The starting design is an antibody Fv that sits against the bacterial sulfur carrier protein ThiS, holding it through the heavy-chain loops CDR-H2 and CDR-H3.

Target sequence: MRVRYGQQEYEFAERMSVRKLLERLGVLPETVVVVRNEEIVTEDEMLDINDEVELIRVVSGGRAGV

Starting design: VH: QVQLQESGPGLVKPSETLSLTCTVSGGSVGSGGSNWGWIRQPPGKGLEWIGSILNRGNINYNPSLKSRVTISVDTSKNQFSLKMNSMTAADTAVYYCARIRPKYRRESGGRFYIWFEYWGQGTLVTVSS VL: QSALTQPPSVSGAPGQRVAISCTGSSANIGAGNDVHWYQQLPRTAPKLLIYGNDERASGVPDRFSGSQSGTSASLVITGLQPEDEADYFCQSYDDSLGRIVFGTGTKVTVL

Backbone model:
Amino acid sequence: MRVRYGQQEYEFAERMSVRKLLERLGVLPETVVVVRNEEIVTEDEMLDINDEVELIRVVSGGRAGV
Amino acid sequence: QVQLQESGPGLVKPSETLSLTCTVSGGSVGSGGSNWGWIRQPPGKGLEWIGSILNRGNINYNPSLKSRVTISVDTSKNQFSLKMNSMTAADTAVYYCARIRPKYRRESGGRFYIWFEYWGQGTLVTVSS
Amino acid sequence: QSALTQPPSVSGAPGQRVAISCTGSSANIGAGNDVHWYQQLPRTAPKLLIYGNDERASGVPDRFSGSQSGTSASLVITGLQPEDEADYFCQSYDDSLGRIVFGTGTKVTVL
């Protein structure tokens, strides 16, 4: 899967849960919105090898335009 | 199945602040992937979007209402709320809370597009002296 | 305000087909923004029927279908039933207004 988080890009050649991805990247779940192929997904959902994943940082007071 | 119920006063005096609460059951208001909105409908008229909150922090308001609207979440009560200042007779409407389903589009500048998957029953708010 | 225009009313006999147009512009439907449809039975809250132009919500009969072309969208009801008598609203996003927009609404009358 391809993962984008701000300017950082990562690639993983394995299937894993959102929770496991966040643990590997050292990212707290409450600090991001996780998007898989255009859809918001929760921590228990699975990410596959061909998924396009984006972590969108949650800022204080919400994120304008997103 | 998520269920939603609006509560608040049915009558508000002109210039006062409306305060409505939506109680969520069958789900968590503050969990990731939980998204909420407010819509109103003047009697016998169409629907108007008031605002939305995505994933506990991304808040967007209808630009025509933004100066007097606040949406907030209270995770301890499993509720989200609407405050609208400076009420007038034109604000008389049925107010609905709703659960939102968002779709992310990177090519549109990283924006969420939304629709209203589940609706509360609505509560009539009349603005009258 | 009326970024999405619908006919005020349509009517049909039971078993007939009715179509409800939702006319937008290059700023909304024509920008590739999806169209969603809601049914509002008398004195009730709206209920999602169609999302993403053509996807039926859970529990919605297959006699309801949606489509989009150019700057307009359409909701079609085939095999019209008495319980389909309601108001119907389309929804999209308007890039110019920077907000969600709802259609003007259509009352379906079953004769």
């Amino acid at each position: 899967m391809r993962v984008r988080y701000g300017q950082q890009e990562y690639e993983f050649a394995e299937r894993m849960s959102v929770r496991k991805l966040l643990e590997r990247l050292g990212v707290l779940p409450e600090t991001v919105v996780v998007v898989r192929n255009e859809e918001i997904v929760t921590e228990d959902e699975m990410l596959d090898i061909n998924d396009e994943v984006e972590l969108i940082r949650v800022v204080s007071g919400g994120r304008a335009g997103v | 199945q998520v269920q939603l119920q609006e509560s608040g006063p049915g009558l508000v005096k002109p210039s006062e602040t409306l305060s409505l609460t939506c109680t969520v059951s069958g789900g968590s208001v503050g969990s990731g992937g939980s998204n909420w909105g407010w819509i109103r409908q003047p009697p016998g008229k169409g629907l108007e979007w008031i605002g939305s909150i995505l994933n506990r922090g991304n808040i967007n308001y209808n630009p025509s209402l933004k100066s007097r609207v606040t949406i907030s979440v209270d995770t301890s009560k499993n509720q989200f709320s609407l405050k609208m200042n400076s009420m007038t007779a034109a604000d008389t409407a049925v107010y609905y809370c709703a659960r939102i389903r968002p779709k992310y589009r990177r090519e549109s500048g990283g924006r969420f597009y939304i629709w209203f998957e589940y609706w509360g029953q609505g509560t009539l708010v009349t603005v009258s002296s | 305000q009326s970024a999405l225009t619908q006919p005020p009313s349509v009517s049909g006999a039971p078993g007939q087909r009715v179509a409800i147009s939702c006319t937008g512009s290059s700023a909304n439907i024509g920008a590739g923004n999806d169209v969603h449809w809601y049914q509002q039975l008398p004195r009730t809250a709206p209920k999602l029927l169609i999302y993403g132009n053509d996807e039926r919500a859970s529990g919605v009969p297959d006699r309801f279908s949606g489509s989009q072309s150019g700057t307009s969208a359409s909701l079609v009801i085939t095999g019209l039933q008495p319980e389909d008598e309601a108001d119907y609203f389309c929804q999209s996003y308007d890039d110019s207004l920077g907000r969600i927009v709802f259609g003007t609404g259509t009352k379906v009358t079953v004769l």

Numbering runs sequentially along each chain and follows no antibody scheme. All structures and binding outcomes here come from computation, and none has been measured.

Heavy-chain Pro102, Tyr104 and Phe112 cover a hydrophobic patch formed by target Val35, Ile40 and Ile56. At its acidic rim, Tyr104 pairs backbones with target Glu38, and heavy-chain Arg106 forms a salt bridge with target Glu54. Each mutant is made from, and compared with, the best design so far, called the template.

The heavy-chain N58Y+P102G+K103R mutant is predicted to far outperform the starting design in binding, and becomes the template. Tyr58 lies against target Val58 and Ala64, whereas asparagine only grazed the target. Gly102 has the backbone NH that proline lacks and hydrogen-bonds to the backbone of target Ile40, while Arg103 keeps lysine's contact with target Glu38. Heavy-chain Asn55 gains hydrogen bonds and Arg56 a salt bridge to target Glu43, although Tyr104 releases target Glu54. No single edit can claim the gain.

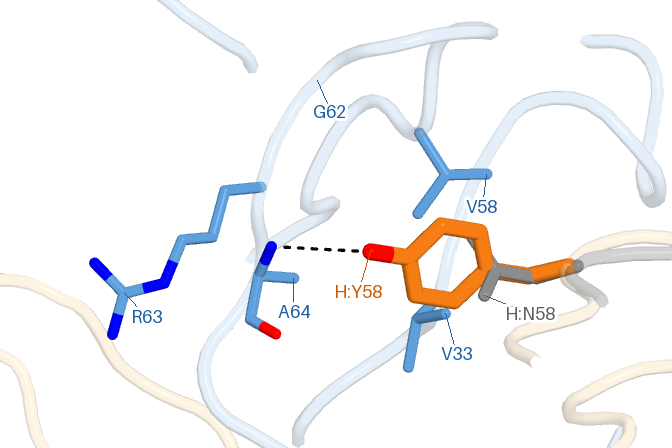
Heavy-chain N58Y, with the old binder laid onto the new pose, shows the old side chain in gray, the new in orange, and target residues including Val58 and Ala64 in blue. Only one of the repeated predictions is pictured each time, with dashes for its possible hydrogen bonds; a bond that most other predictions lack is treated as absent in the text.

Heavy-chain N55Y+Y58L renders the binder far less potent in modelled binding. Tyr55 trades asparagine's hydrogen bonds to the backbone of target Pro29 and Val32 for contact with Val33 and Thr42. Leu58 scarcely reaches the target, and the salt bridge from heavy-chain Arg56 disappears. A ring may be too bulky at position 55.

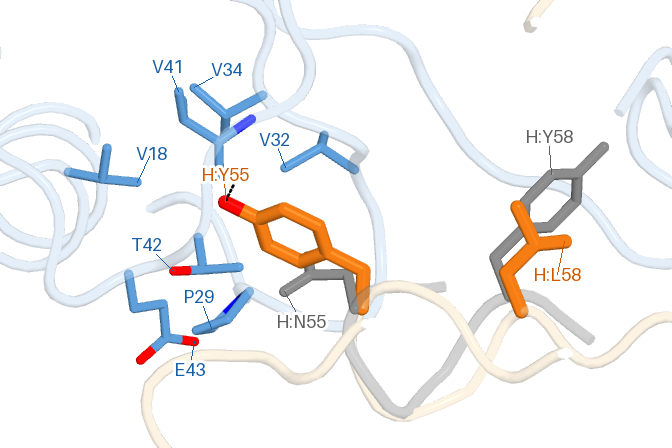
Heavy-chain N55Y+Y58L is shown with target Pro29, Val32 and Thr42.

The light-chain D95E+I100V mutant is expected to engage the target about as strongly as the template, which is kept. In CDR-L3, neither acid at position 95 makes lasting contact. Light-chain positions 100 and 93 both lose touch with target Val66, while heavy-chain Tyr58 picks up target Gly62, so these changes may be minor or may cancel.

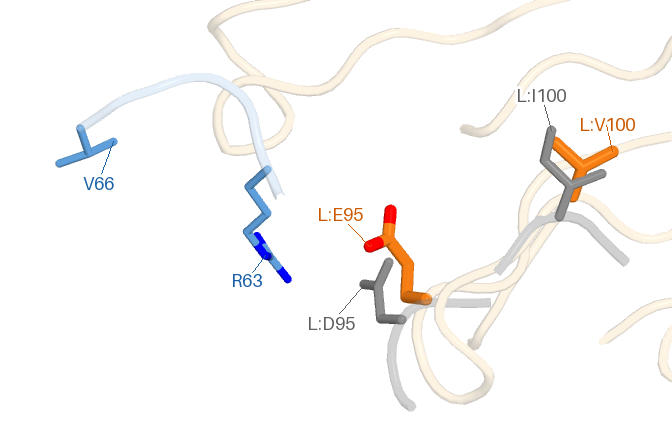
Light-chain D95E+I100V is shown with target Arg63 and Val66.

With heavy-chain R101Q+R103F and light-chain Y93V, predicted binding falls below the template's. Gln101 exchanges a salt bridge with target Glu39 for a hydrogen bond to the Ile40 backbone. Phe103 rests on target Glu38 and Glu39, and Val93 still meets target Val66. Removing positive charge beside these acids plausibly costs something, even though heavy-chain Arg105 now pairs with Glu38.

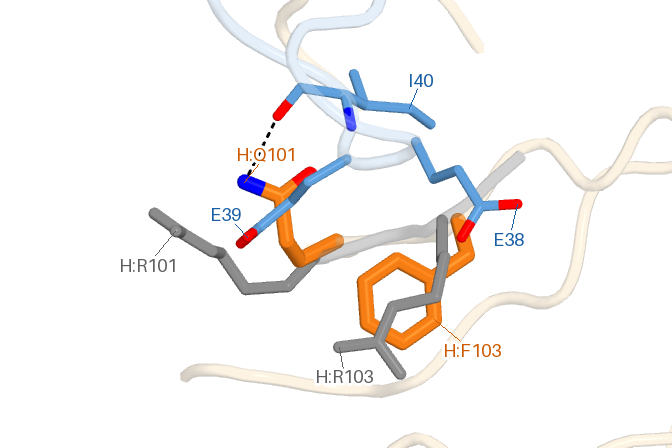
Heavy-chain R101Q+R103F appears with target Glu38, Glu39 and Ile40.

Heavy-chain R106Y+R111P+F112A makes the binder far less potent by prediction. In the template, Arg106 pairs with target Glu54, Arg111 touches target Gly65, and Phe112 spans target Val33, Ile40, Ile56 and Val66. The mutant cannot be placed reliably. Loss of the central ring is a likely cause, but the lost charge or the rigid proline could also contribute.

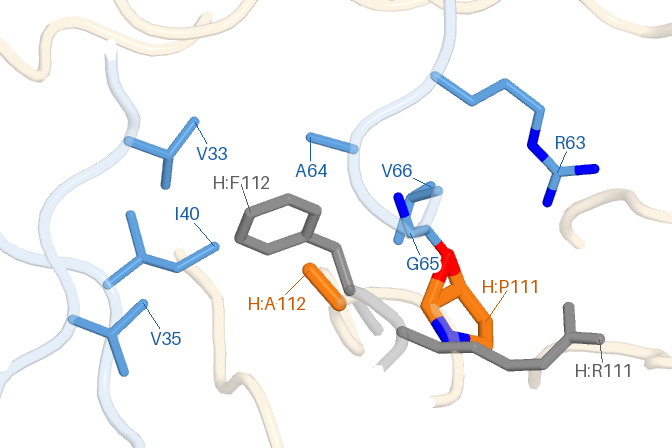
Heavy-chain R111P+F112A appears with target Val33, Ile40, Gly65 and Val66.

The heavy-chain S34F+Y58A+Y104W mutant is computed to engage the target less strongly than the template. Phe34 finds no stable partner where serine brushed target Thr42, and Ala58 keeps target Val58 but loses Ala64. Trp104 preserves tyrosine's contacts and adds target Glu54. The missing ring at position 58 may matter, though the contacts do not settle it.

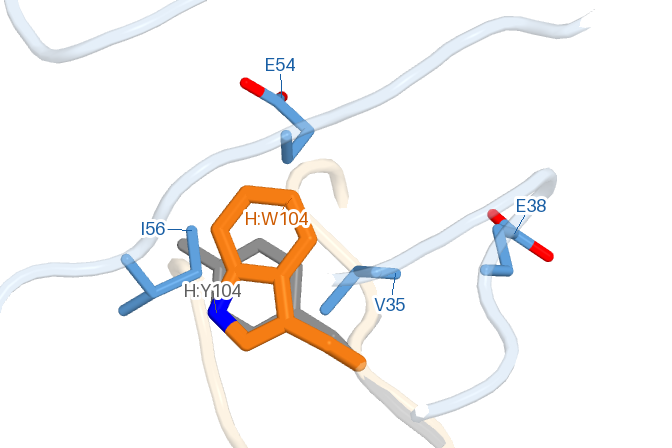
Heavy-chain Y104W is drawn with target Val35, Glu38, Glu54 and Ile56.

The heavy-chain S31I+N55S+Y58F mutant's modelled binding parallels the template's, and the edits are not kept. Position 31 stays peripheral, and Phe58 retains target Val58. Ser55 loses asparagine's hydrogen bonds to the target backbone, which suggests that they are dispensable if the replacement is small.

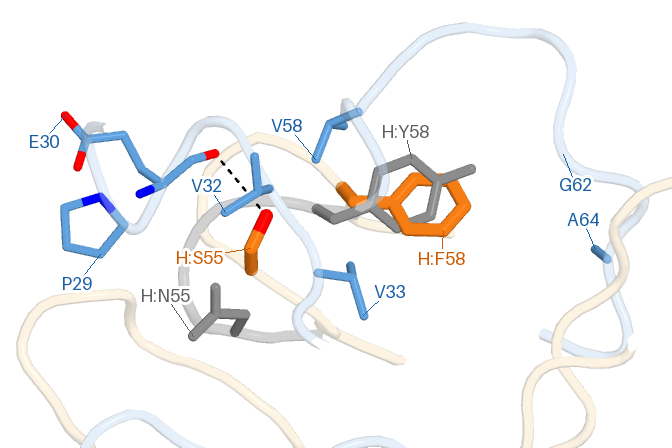
Heavy-chain N55S+Y58F is drawn with target Pro29, Val32 and Val58.

Heavy-chain R56N+G102V+F112H is predicted to leave the binder far less potent. No dependable pose emerges, so only the old contacts offer clues. The edits remove the charge that paired with target Glu43, add a branched side chain where the backbone met target Ile40, and put a more polar ring over the hydrophobic patch. Any of these could be costly.

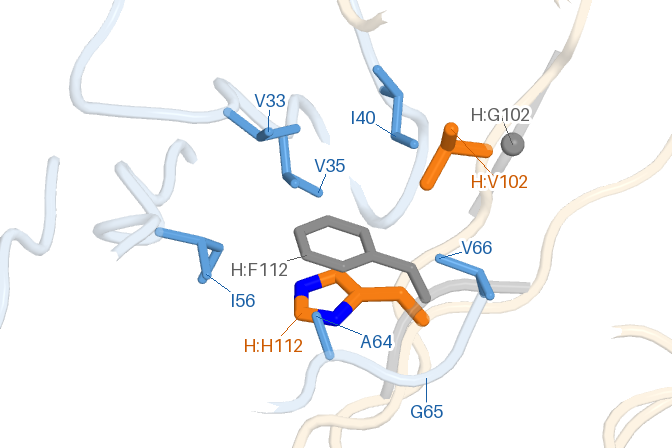
Heavy-chain G102V+F112H is laid onto the template's pose, with target Val33, Ile40 and Ile56.

The heavy-chain G32N+L54K+R111Q mutant engages the target less strongly than the template in the model. Asn32 adds hydrogen bonds to target Glu43, Lys54 reaches target Val58 and Val66 where leucine made little contact, and Gln111 moves from target Gly65 to Arg63. However, the pose shifts, parting heavy-chain Phe112 from target Val33 and breaking the bonds from heavy-chain Asn55 to target Pro29 and from Arg56 to target Glu43. The new contacts apparently do not repay those losses.

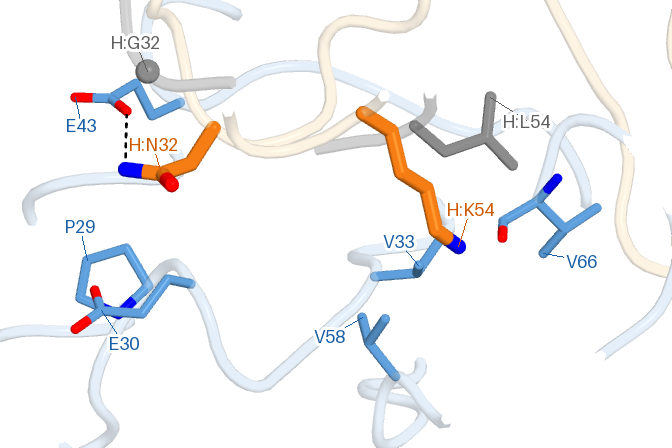
Heavy-chain G32N+L54K is shown with target Glu43, Val58 and Val66, the old binder laid onto the new pose.

The heavy-chain G102M+F112N mutant's computed binding falls far short of the template's. It has no trustworthy pose. Methionine may crowd the backbone pairing with target Ile40, and asparagine is a small, polar substitute for the ring that covered target Val33, Ile40 and Ile56. The two effects cannot be separated.

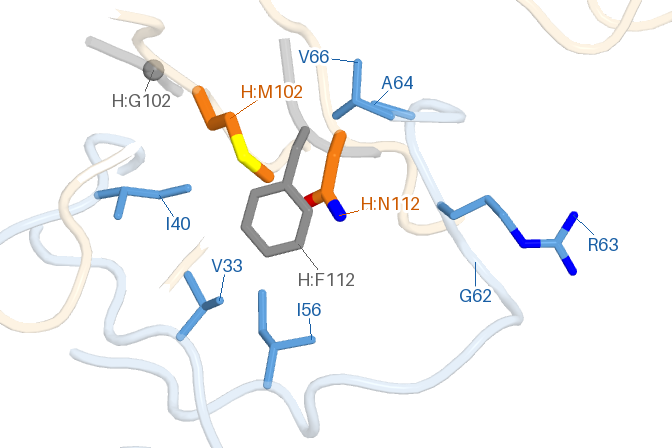
Heavy-chain G102M+F112N appears with target Val33, Ile40 and Ile56.

Heavy-chain R103L+R111I renders the binder far less potent in predicted binding. The arginines lay against target Glu38 and Gly65, respectively, and the mutant finds no clear placement. Such modest contacts hardly explain so large a drop, although losing positive charge near an acidic surface may contribute.

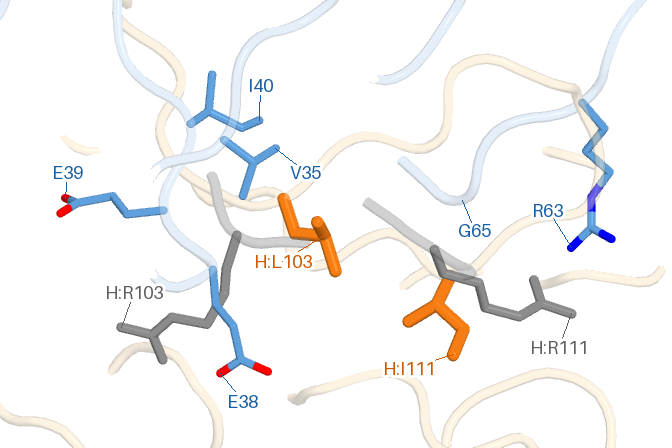
Heavy-chain R103L+R111I is laid onto the template's pose, with target Glu38, Glu39 and Gly65.

The heavy-chain Y58L+Y113M mutant is expected to hold the target about as strongly as the template, which stays. Leu58 keeps contact with target Val58, and Met113 gives up only a glancing touch on target Gly65. Since leucine is tolerated here, N55Y becomes the likelier cause of the loss with N55Y+Y58L.

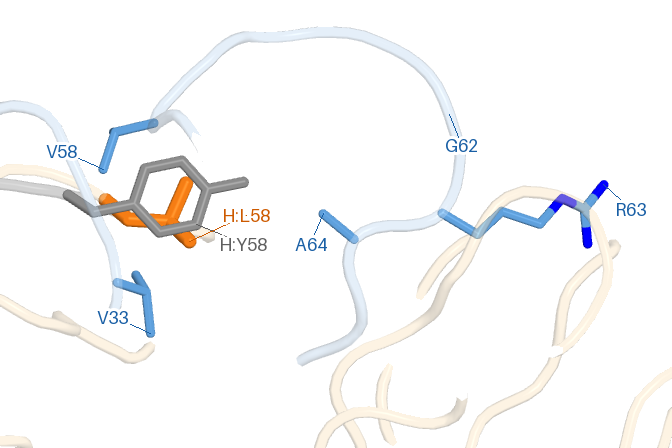
Heavy-chain Y58L is drawn with target Val33, Val58 and Ala64.

The heavy-chain G33S+N35F mutant outperforms the template in predicted binding and replaces it. Both CDR-H1 positions previously only skimmed the target. Phe35 now lies across target Ile40, Val41 and Thr42, and the Ser33 backbone hydrogen-bonds to target Glu43. Heavy-chain Arg56 leaves that glutamate and pairs with target Glu30. Wider coverage of the hydrophobic patch is a plausible reason for the gain, though neither edit is tested alone.

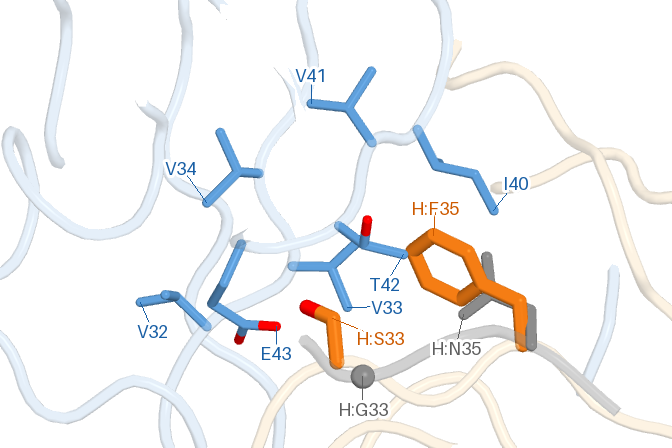
Heavy-chain G33S+N35F is shown with target Ile40, Val41, Thr42 and Glu43.

Heavy-chain R56Y+Y104F makes the binder less potent than the new template in the model. Tyr56 forfeits the salt bridge with target Glu30 and finds no lasting substitute. Phe104 keeps the contacts with target Val35 and Ile56 and the backbone bond to Glu38, so the lost arginine seems the likelier cause.

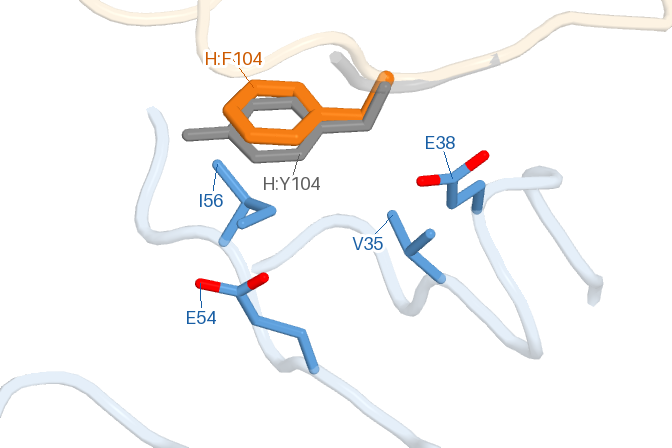
Heavy-chain Y104F appears with target Val35, Glu38 and Ile56.

The heavy-chain Y58M+G102S+I114L mutant is predicted to engage the target far less strongly than the template. Ser102 loses the backbone bond to target Ile40, while Met58 gives up tyrosine's bond to the target Arg63 backbone and only grazes Val58. Leu114 newly reaches target Val66, but the pose shifts and heavy-chain Phe35 leaves target Val41 and Thr42. Even a small side chain at position 102 may disturb the fit.

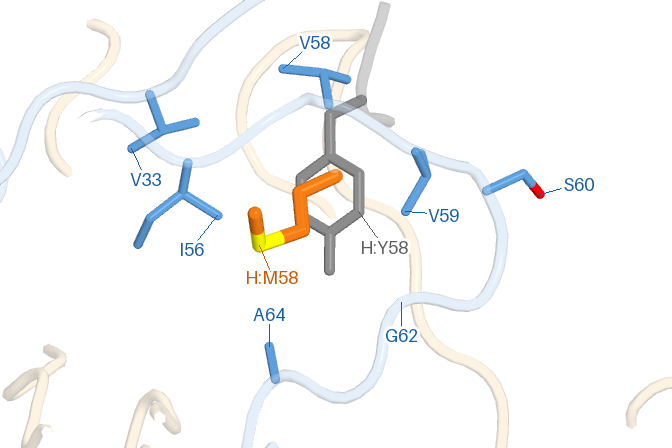
Heavy-chain Y58M is drawn with target Val33, Ile56 and Val58.

The best design overall carries heavy-chain G33S+N35F+N58Y+P102G+K103R. Its interface is modelled with confidence, and its predicted binding is far better than that of the starting design.

Final design: VH: QVQLQESGPGLVKPSETLSLTCTVSGGSVGSGSSFWGWIRQPPGKGLEWIGSILNRGYINYNPSLKSRVTISVDTSKNQFSLKMNSMTAADTAVYYCARIRGRYRRESGGRFYIWFEYWGQGTLVTVSS VL: QSALTQPPSVSGAPGQRVAISCTGSSANIGAGNDVHWYQQLPRTAPKLLIYGNDERASGVPDRFSGSQSGTSASLVITGLQPEDEADYFCQSYDDSLGRIVFGTGTKVTVL

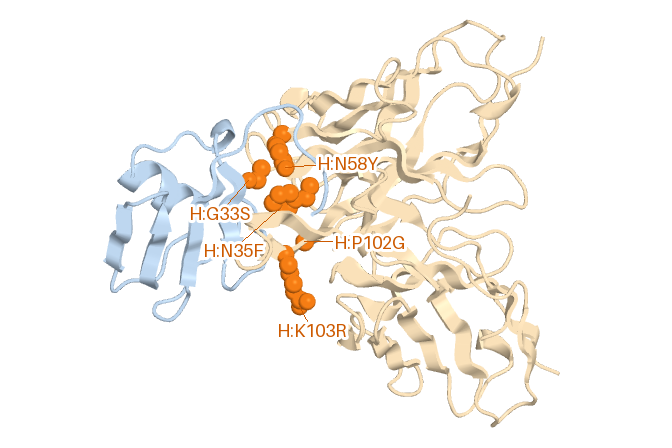
The final complex shows the target in pale blue and the binder in pale orange, with side chains that differ from the start as orange spheres.

Against ThiS, the predictions favor aromatic cover for the hydrophobic patch around target Val33, Val35, Ile40 and Ile56, supplied by heavy-chain Phe35, Tyr104 and Phe112. They also favor backbone pairing with target Glu38 and Ile40, with glycine at heavy-chain position 102. Arginine suits the acidic rim, where heavy-chain positions 56, 101, 103 and 106 meet target Glu30, Glu39, Glu38 and Glu54, respectively. Heavy-chain position 55 appears to want a small polar residue, and position 58 accepts tyrosine, phenylalanine or leucine against target Val58. The light chain contributes little contact.

Because the edits come in groups, these preferences remain inferences. On the heavy chain, the predictions argue against bulk at position 55, a side chain at 102, a small or polar residue at 112, and removal of the rim arginines or Arg111. They also disfavor extra contacts with the target's tail when these come with a shift away from the hydrophobic patch.